# Nanobody edits against a Bacillaceae RNA 2',3'-cyclic phosphodiesterase

Target, RNA 2',3'-cyclic phosphodiesterase: MTNDAHYFIGIPIREDIQNWLAEWQEMLQRKGQVAYKSWTHVSDLHITLLFLGGVSENKITEIIEELQKMDGLEKFHVNIGTVGTFGKRSQPRVLWAGVEGNKVLNNLQEKVANTCAMFGFKKESRPYRPHITLAKKWDPSFAKELMLPESEEFLARKDMLVDHLVVYKIHPSKSPKYEIVTAIRLN

Starting nanobody, numbered sequentially along the chain: QVQLVESGGGLVQAGGSLRLSCAASGRTSNVLAVGWFRQAPGKEREIVGAIDFIDDDEYYADSVRGRVTISRDYAQNTVYLQMNSLKPEDTAVYYCAASNIYTFYEEFNESDYGYWGQGTQVTVSS

Structure prediction before any mutation:
Amino acid sequence: MTNDAHYFIGIPIREDIQNWLAEWQEMLQRKGQVAYKSWTHVSDLHITLLFLGGVSENKITEIIEELQKMDGLEKFHVNIGTVGTFGKRSQPRVLWAGVEGNKVLNNLQEKVANTCAMFGFKKESRPYRPHITLAKKWDPSFAKELMLPESEEFLARKDMLVDHLVVYKIHPSKSPKYEIVTAIRLN
Amino acid sequence: QVQLVESGGGLVQAGGSLRLSCAASGRTSNVLAVGWFRQAPGKEREIVGAIDFIDDDEYYADSVRGRVTISRDYAQNTVYLQMNSLKPEDTAVYYCAASNIYTFYEEFNESDYGYWGQGTQVTVSS
Repeated sequence: MTNDAHYFIGIPIREDIQNWLAEWQEMLQRKGQVAYKSWTHVSDLHITLLFLGGVSENKITEIIEELQKMDGLEKFHVNIGTVGTFGKRSQPRVLWAGVEGNKVLNNLQEKVANTCAMFGFKKESRPYRPHITLAKKWDPSFAKELMLPESEEFLARKDMLVDHLVVYKIHPSKSPKYEIVTAIRLN
Repeated sequence: QVQLVESGGGLVQAGGSLRLSCAASGRTSNVLAVGWFRQAPGKEREIVGAIDFIDDDEYYADSVRGRVTISRDYAQNTVYLQMNSLKPEDTAVYYCAASNIYTFYEEFNESDYGYWGQGTQVTVSS
């Protein structure tokens, strides 16, 4: 609780992958017992690196300057797929597209977390679990149990070059709700 | 440091309603989630529900689903727990707790919540 805007740091999804995942979202809504109250807007699709919470405008400027000073950041590829869930097996809270384990991605996440720790942002003790949220908030009025449609489409995987990360500002009452404040290029 | 103060507890008849408040002060900018927990006499403390400050995602335990709602007042730095259709088994001390790490994974562990209020008693009579 403050009136400070909320921010997080993440990797945006390239437009062709966004369109592919939007087709997943449409198919899941039309063909399955996939009952969610909130479907991620295609422009809001992302891989989260670190949640910051409420941050003053002066402080976010300082954080961005330190993020821009990070060294040893290489471009890399991630493999996106397949469909997965977090939460109760029958009514999972989160539906996501997977991001395959990647040492370079984990290293990037750790560098971001270490940089932000300089400003008092606590590092998480749990292992980093990269994913792309497709939907949240199970809606039991639609269905009692998740049933994914049988489709080879959800077995597909796509490769994406990661060449930058971004600082996102959150606008909770809008759709799309995430504003890119700055981008930080990888070399 | 974050300080949390619960209020709104009391005695209510079964079938009634109460709204609990959790007022936060101090260094609240790093708070990513608030959870409501309760401890009935002789039982382990358990989660009632939680709200994250990323997207206002909500979680409710099965024992209270459909009967409680968590909401925020951004201007007042306050989180509410609205409880309806109260039952005698809802009698407990209710705590709000805040986390500065992301907690909306598969399980809700009270160990992820580093800041706790002192609690407010709710008593539901038959």

All structures and binding outcomes here were predicted by computation, and none came from an assay.

## The loops near target Phe51 and Lys122

Binding was modelled for p.Ile54Phe in CDR2, which neither helped nor hurt relative to the starting design, the initial incumbent. Ile54 had rested against target Phe51, and the larger ring also reached target Phe8, Ile170 and Tyr178. Binder Tyr102 gained a backbone hydrogen bond to target Arg126, while binder Asp55 lost its hydrogen bond to target Tyr178. Gains and losses may have cancelled, and Ile54 stayed.

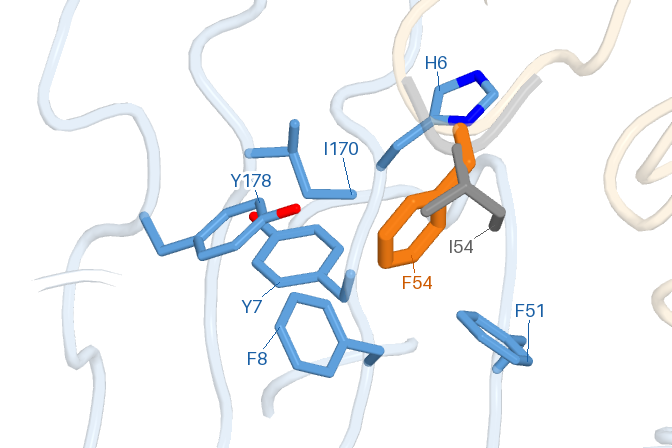
Close-up of p.Ile54Phe, with the old side chain in gray, the new one in orange, and target residues including Phe8, Phe51, Ile170 and Tyr178 in blue. Here and below, any dashes link polar atoms that lie close in one sampled model; some don't hold up in repeat predictions, and the text doesn't count them.

In simulations of the complex, the CDR1 mutant p.Leu32Thr was predicted to bind less favorably than the incumbent. Leu32 had made a hydrophobic contact with target Phe51, whereas the mutant could not be placed reliably on the target. Threonine is shorter and more polar, so it may have covered the ring poorly, but there were no dependable contacts to confirm this. Leu32 was retained.

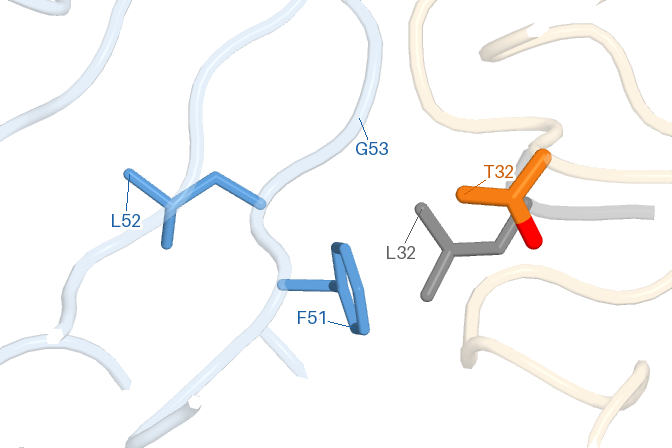
Close-up of p.Leu32Thr with target Phe51, Leu52 and Gly53.

The CDR3 mutant p.Tyr102Leu seemed, by prediction, to bind less strongly than the incumbent. Tyr102 had also leaned on target Phe51, and with leucine the binding geometry became uncertain. Hydrophobic character alone was apparently insufficient, and the breadth of an aromatic ring may have mattered. The tyrosine was kept.

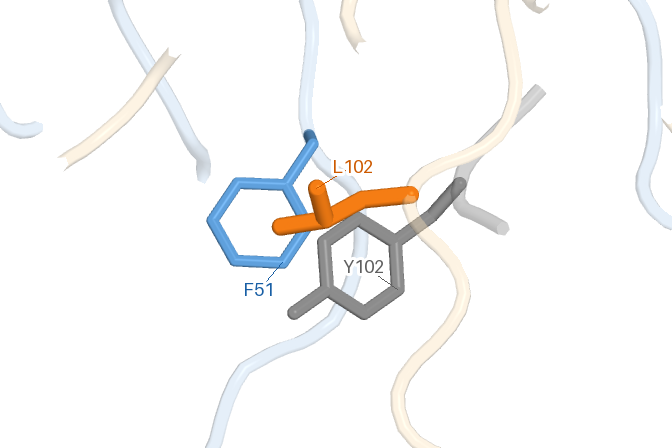
Close-up of p.Tyr102Leu with target Phe51.

The computed verdict on p.Asn100Thr, also in CDR3, was essentially unchanged binding. Asn100 had lain against target Lys122, which threonine only grazed. Loosening this contact had no evident cost, suggesting that it contributed little. The incumbent stood.

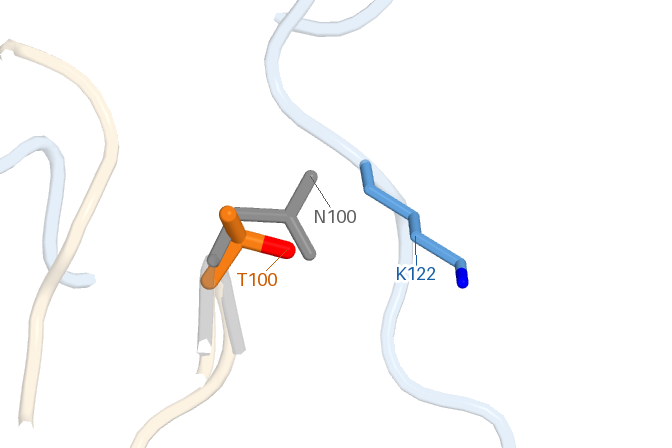
Close-up of p.Asn100Thr with target Lys122.

## CDR1 and CDR2 near target Phe121, His6 and Lys136

In the CDR1 mutant p.Asn30Gly, predicted recognition of the target was improved over the incumbent. Asn30 had hydrogen-bonded to the backbone of target Gly120 and pressed against target Phe121, while glycine merely brushed target Leu52, Gly54 and Phe121. Binder Ser29 lost its backbone hydrogen bond with target Gly54, and binder Asp57 gained a salt bridge with target Arg93.

The local contacts did not explain the gain. Glycine permits backbone angles that other residues disfavor, so it may have let the loop settle more comfortably. This mutant became the incumbent.

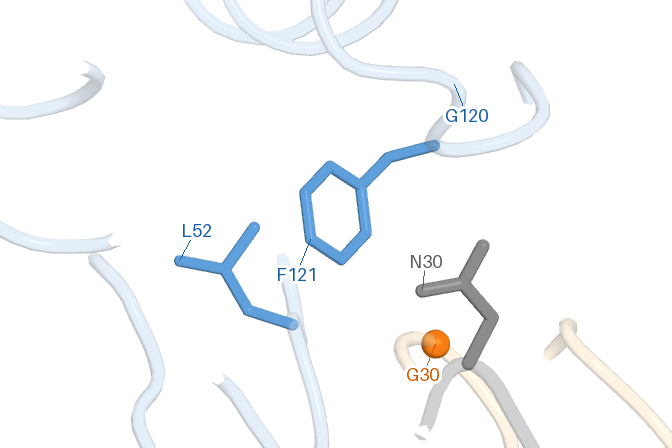
Close-up of p.Asn30Gly with target Leu52, Gly120 and Phe121.

The modelled affinity of the CDR2 mutant p.Phe53Leu was about the same as the incumbent's. Phe53 had met target His6 through both packing and a backbone hydrogen bond, and leucine preserved only the bond. The ring therefore appeared dispensable, although the edit was not adopted.

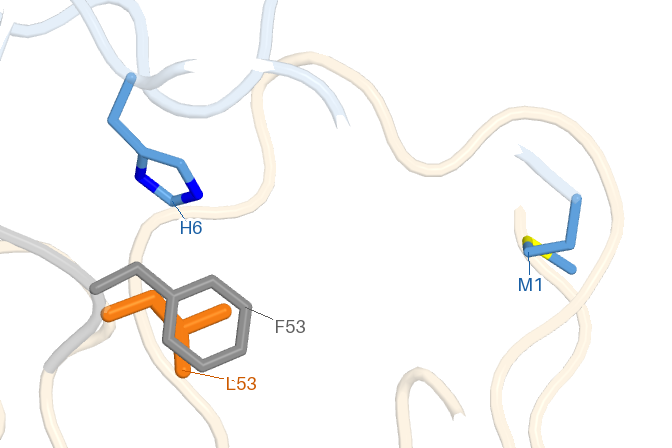
Close-up of p.Phe53Leu with target Met1 and His6.

Binding was next computed for p.Asp57Asn in CDR2, which hurt it. Asp57 had formed a salt bridge with target Arg93 and sat against target Lys136 and Lys137. Asparagine stayed against Lys136 and hydrogen-bonded to the backbones of Arg93 and Lys137. Elsewhere, binder Tyr105 gained a hydrogen bond to target His131, and binder Glu106 gained a backbone hydrogen bond to target Arg93 and contact with target Arg126.

These additions did not compensate. Because the edit removed a charge while barely altering size, the likeliest inference was that this basic patch preferred an anion. Asp57 remained.

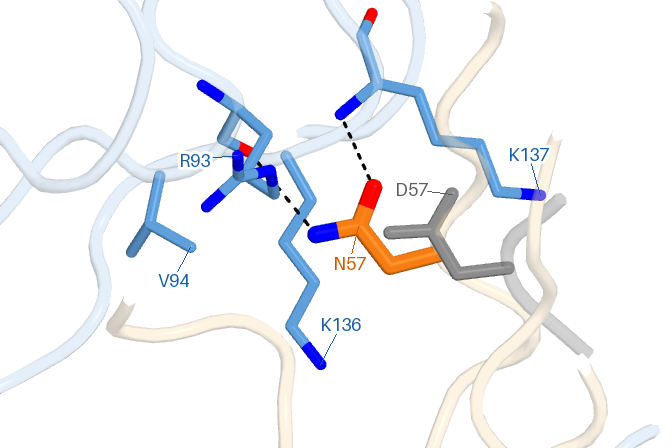
Close-up of p.Asp57Asn with target Arg93, Val94, Lys136 and Lys137.

## Contacts around the target's arginines, Lys59 and His6

In simulations, the CDR3 mutant p.Phe108Asn was predicted to bind about as favorably as the incumbent. Phe108 had lain against target Arg93, a pairing that can offer a cation–π interaction, but asparagine made no lasting contact with the target. Binder Arg72 picked up a hydrogen bond to target His6. Either the ring contributed little or this distant bond offset its loss, and the incumbent was unchanged.

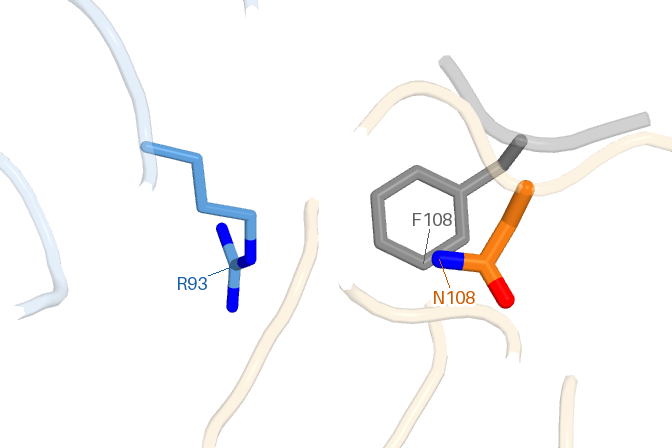
Close-up of p.Phe108Asn with target Arg93.

The CDR1 mutant p.Arg27Gly appeared in the predictions to bind about as strongly as the incumbent. Arg27 had placed a positive charge near target Lys59, and glycine had no persistent target contact. Removing that repulsion brought no clear benefit, perhaps because flexible, charged side chains can turn away into solvent. Arg27 was left in place.

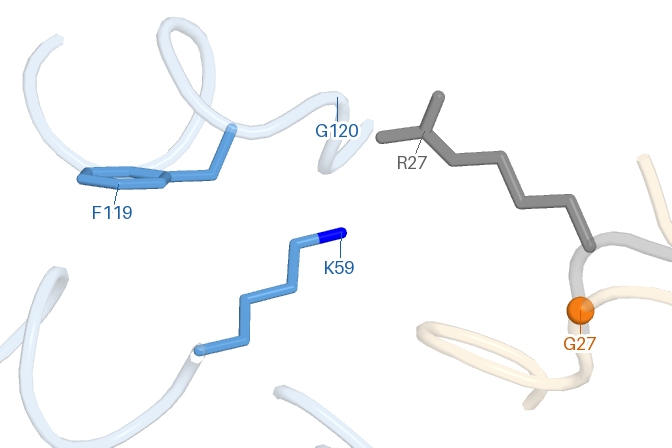
Close-up of p.Arg27Gly with target Lys59, Phe119 and Gly120.

The predicted verdict on p.Tyr105Glu in CDR3 was reduced binding. Tyr105 had nestled against target Phe86 and His131, whereas glutamate made only glancing contact with target Phe86, Arg93 and Arg129. Despite the nearby arginines, it formed no salt bridge. The site seemed to value ring packing over negative charge, and Tyr105 was retained.

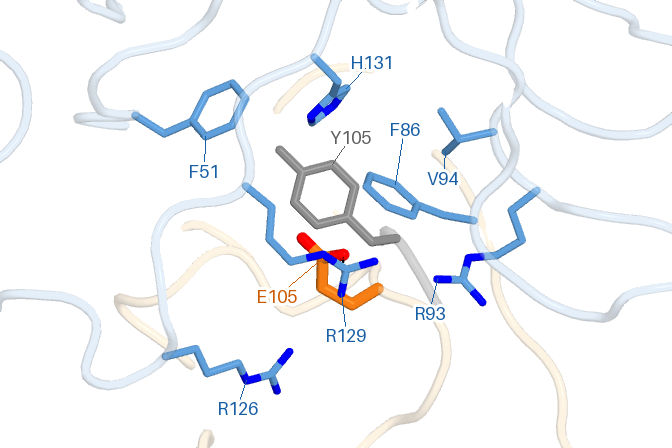
Close-up of p.Tyr105Glu with target residues including Phe86, Arg93, Arg129 and His131.

In the CDR2 mutant p.Phe53Ser, modelled recognition was better than in the incumbent. Serine kept the backbone hydrogen bond to target His6 and gave up the ring's packing. Binder Tyr74 now lay against His6 and binder Ser29 against target Phe121, while binder Asp112 lost its salt bridge with target Arg126.

Leucine had shed the same packing without benefit, so serine's small size or polarity was the probable advantage, perhaps by making room for the framework's Tyr74. This mutant, carrying p.Asn30Gly/p.Phe53Ser, became the incumbent.

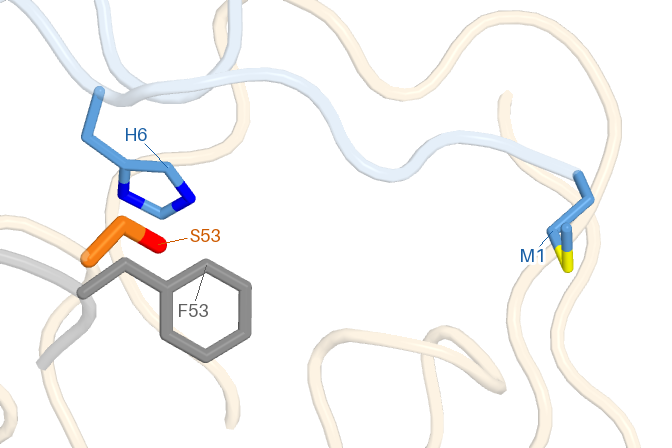
Close-up of p.Phe53Ser with target Met1 and His6.

The expected affinity of the CDR3 mutant p.Glu106Arg was roughly equal to the incumbent's. Glu106 had formed a salt bridge with target Arg129. Arginine brought like charge close to target Arg126 and Arg129, but it also packed against Arg126 and made a backbone hydrogen bond to target Arg93.

The wider interface shifted too. Binder Tyr59, Asp62 and Asn77 gained contacts with target Arg93, Lys88 and Thr2, respectively, while binder Ser29, Gly30 and Asp57 lost interactions with target Phe121, Leu52 and Arg93. Such rearrangement may have absorbed the charge reversal. Glu106 stayed.

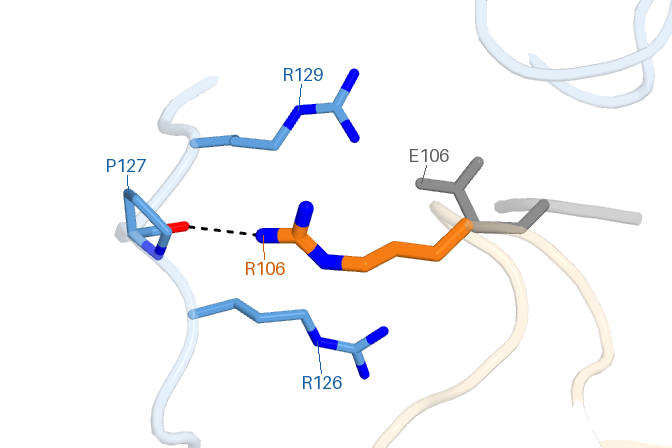
Close-up of p.Glu106Arg with target Arg126, Pro127 and Arg129.

## CDR1 and CDR2 around target Leu52 and Ile170

Binding was modelled for p.Leu32Met in CDR1, which weakened it. Methionine contacted target Phe51 and Leu52 just as leucine had, and binder Tyr105 gained contact with Phe51. However, binder Ser29 lost its hydrogen bond to target Lys59, and binder Gly30 lost a backbone hydrogen bond with target Leu52.

With threonine also disfavored, the position seemed to need leucine's particular length and branching, possibly to seat the rest of CDR1. Leu32 was kept.

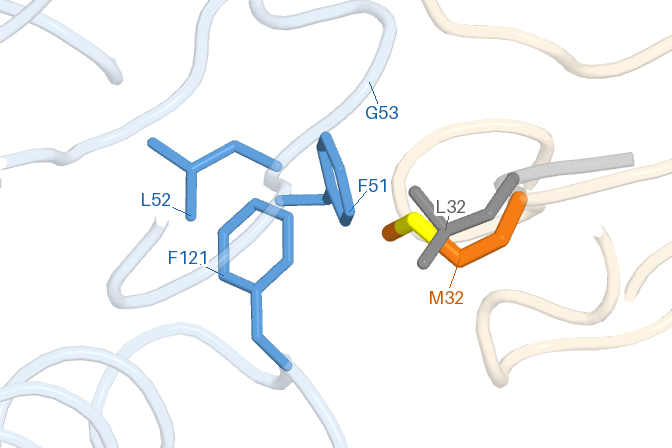
Close-up of p.Leu32Met with target Phe51, Leu52, Gly53 and Phe121.

In the simulated complex, the CDR1 mutant p.Ser29Gly was computed to bind about as favorably as the incumbent. Ser29 had hydrogen-bonded to target Lys59 and rested against target Phe121, while glycine only skimmed target Gly54 and Phe121. The bond to Lys59 thus appeared to be worth little, making its loss an unlikely sole explanation for the p.Leu32Met result. The edit was not carried forward.

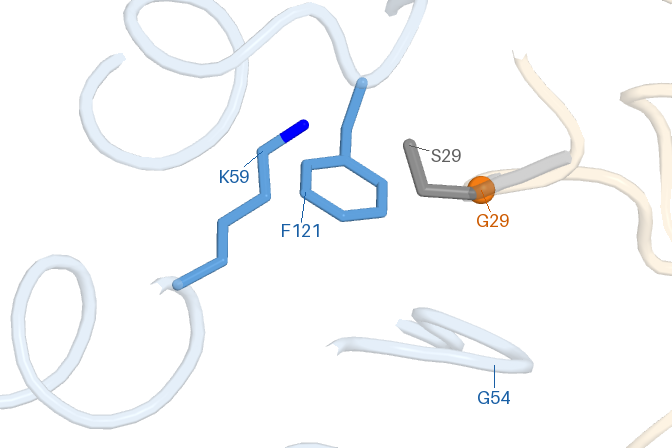
Close-up of p.Ser29Gly with target Gly54, Lys59 and Phe121.

The CDR2 mutant p.Asp55Glu was predicted to bind more strongly than the incumbent. Asp55 had formed salt bridges with target Lys136 and Lys177 and lain against the latter. Glutamate preserved all of this, added packing against target Ile170 and Tyr178, and hydrogen-bonded to Tyr178. Its extra methylene probably supplied useful reach without sacrificing charge.

Binder Ile54 also gained a backbone hydrogen bond to target His6, binder Asp62 a salt bridge with target Lys88, and binder Tyr105 contact with target Phe51. Binder Ser29, Gly30 and Asp57 lost their respective interactions with target Phe121, Leu52 and Arg93. The mutant became the incumbent.

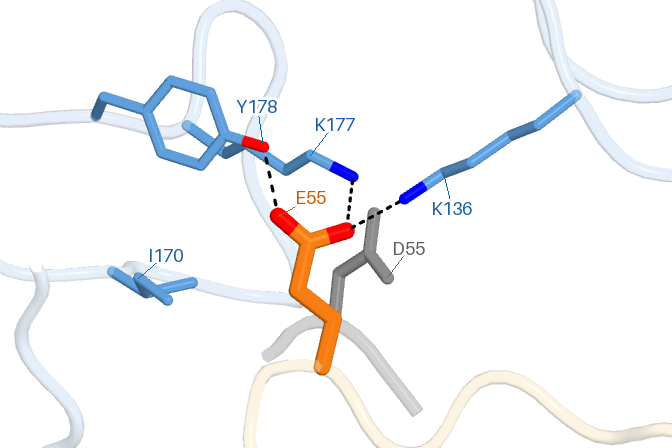
Close-up of p.Asp55Glu with target Lys136, Ile170, Lys177 and Tyr178.

The modelled verdict on p.Ile54Met in CDR2 was reduced binding. Ile54 had combined packing against target Phe51 with a backbone hydrogen bond to target His6. Methionine kept Phe51 and reached target Phe8, Gly53 and Ile170, but lacked that bond. Binder Tyr105 lost its hydrogen bond to target His131, and binder Glu106 lost its backbone bond to target Arg93 and its packing against target Arg126.

Phenylalanine had been tolerated in the starting design, so bulk alone was an unlikely cause. The flexible chain may instead have unsettled the surrounding polar contacts. Ile54 remained.

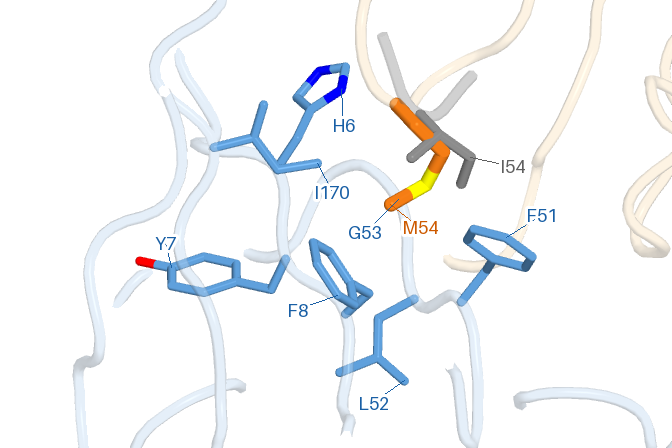
Close-up of p.Ile54Met with target residues including His6, Phe8, Phe51, Gly53 and Ile170.

## The resulting interface

The best design was p.Asn30Gly/p.Phe53Ser/p.Asp55Glu. It was predicted to bind far better than the starting nanobody, and its interface was modelled with confidence.

Final sequence: QVQLVESGGGLVQAGGSLRLSCAASGRTSGVLAVGWFRQAPGKEREIVGAIDSIEDDEYYADSVRGRVTISRDYAQNTVYLQMNSLKPEDTAVYYCAASNIYTFYEEFNESDYGYWGQGTQVTVSS

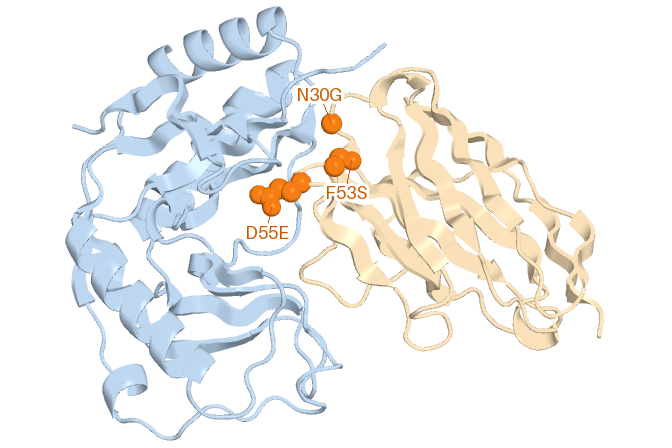
The whole final complex, with the target in pale blue, the binder in pale orange, and side chains that differ from the start as orange spheres.

## What the predictions favored

The predictions favored a fitted hydrophobic group around target Phe51, made of binder Leu32, Ile54, Tyr102 and Tyr105, with Tyr105 also engaging target Phe86 and His131. On the basic face, they favored acidic side chains: binder Glu55 reaching target Lys136, Lys177 and Tyr178, and binder Asp57 paired with target Lys136 and Lys137 in the final model. Small residues were preferred at two binder positions, glycine at 30 and serine at 53, where the backbone supplied the hydrogen bond to target His6.

Binder positions 27, 29, 100, 106 and 108 each tolerated the one substitution tried, so their side chains appeared less critical. The changes to avoid, on these predictions, were replacing Leu32 with threonine or methionine, putting methionine at 54, removing the rings at 102 or 105, and neutralizing Asp57.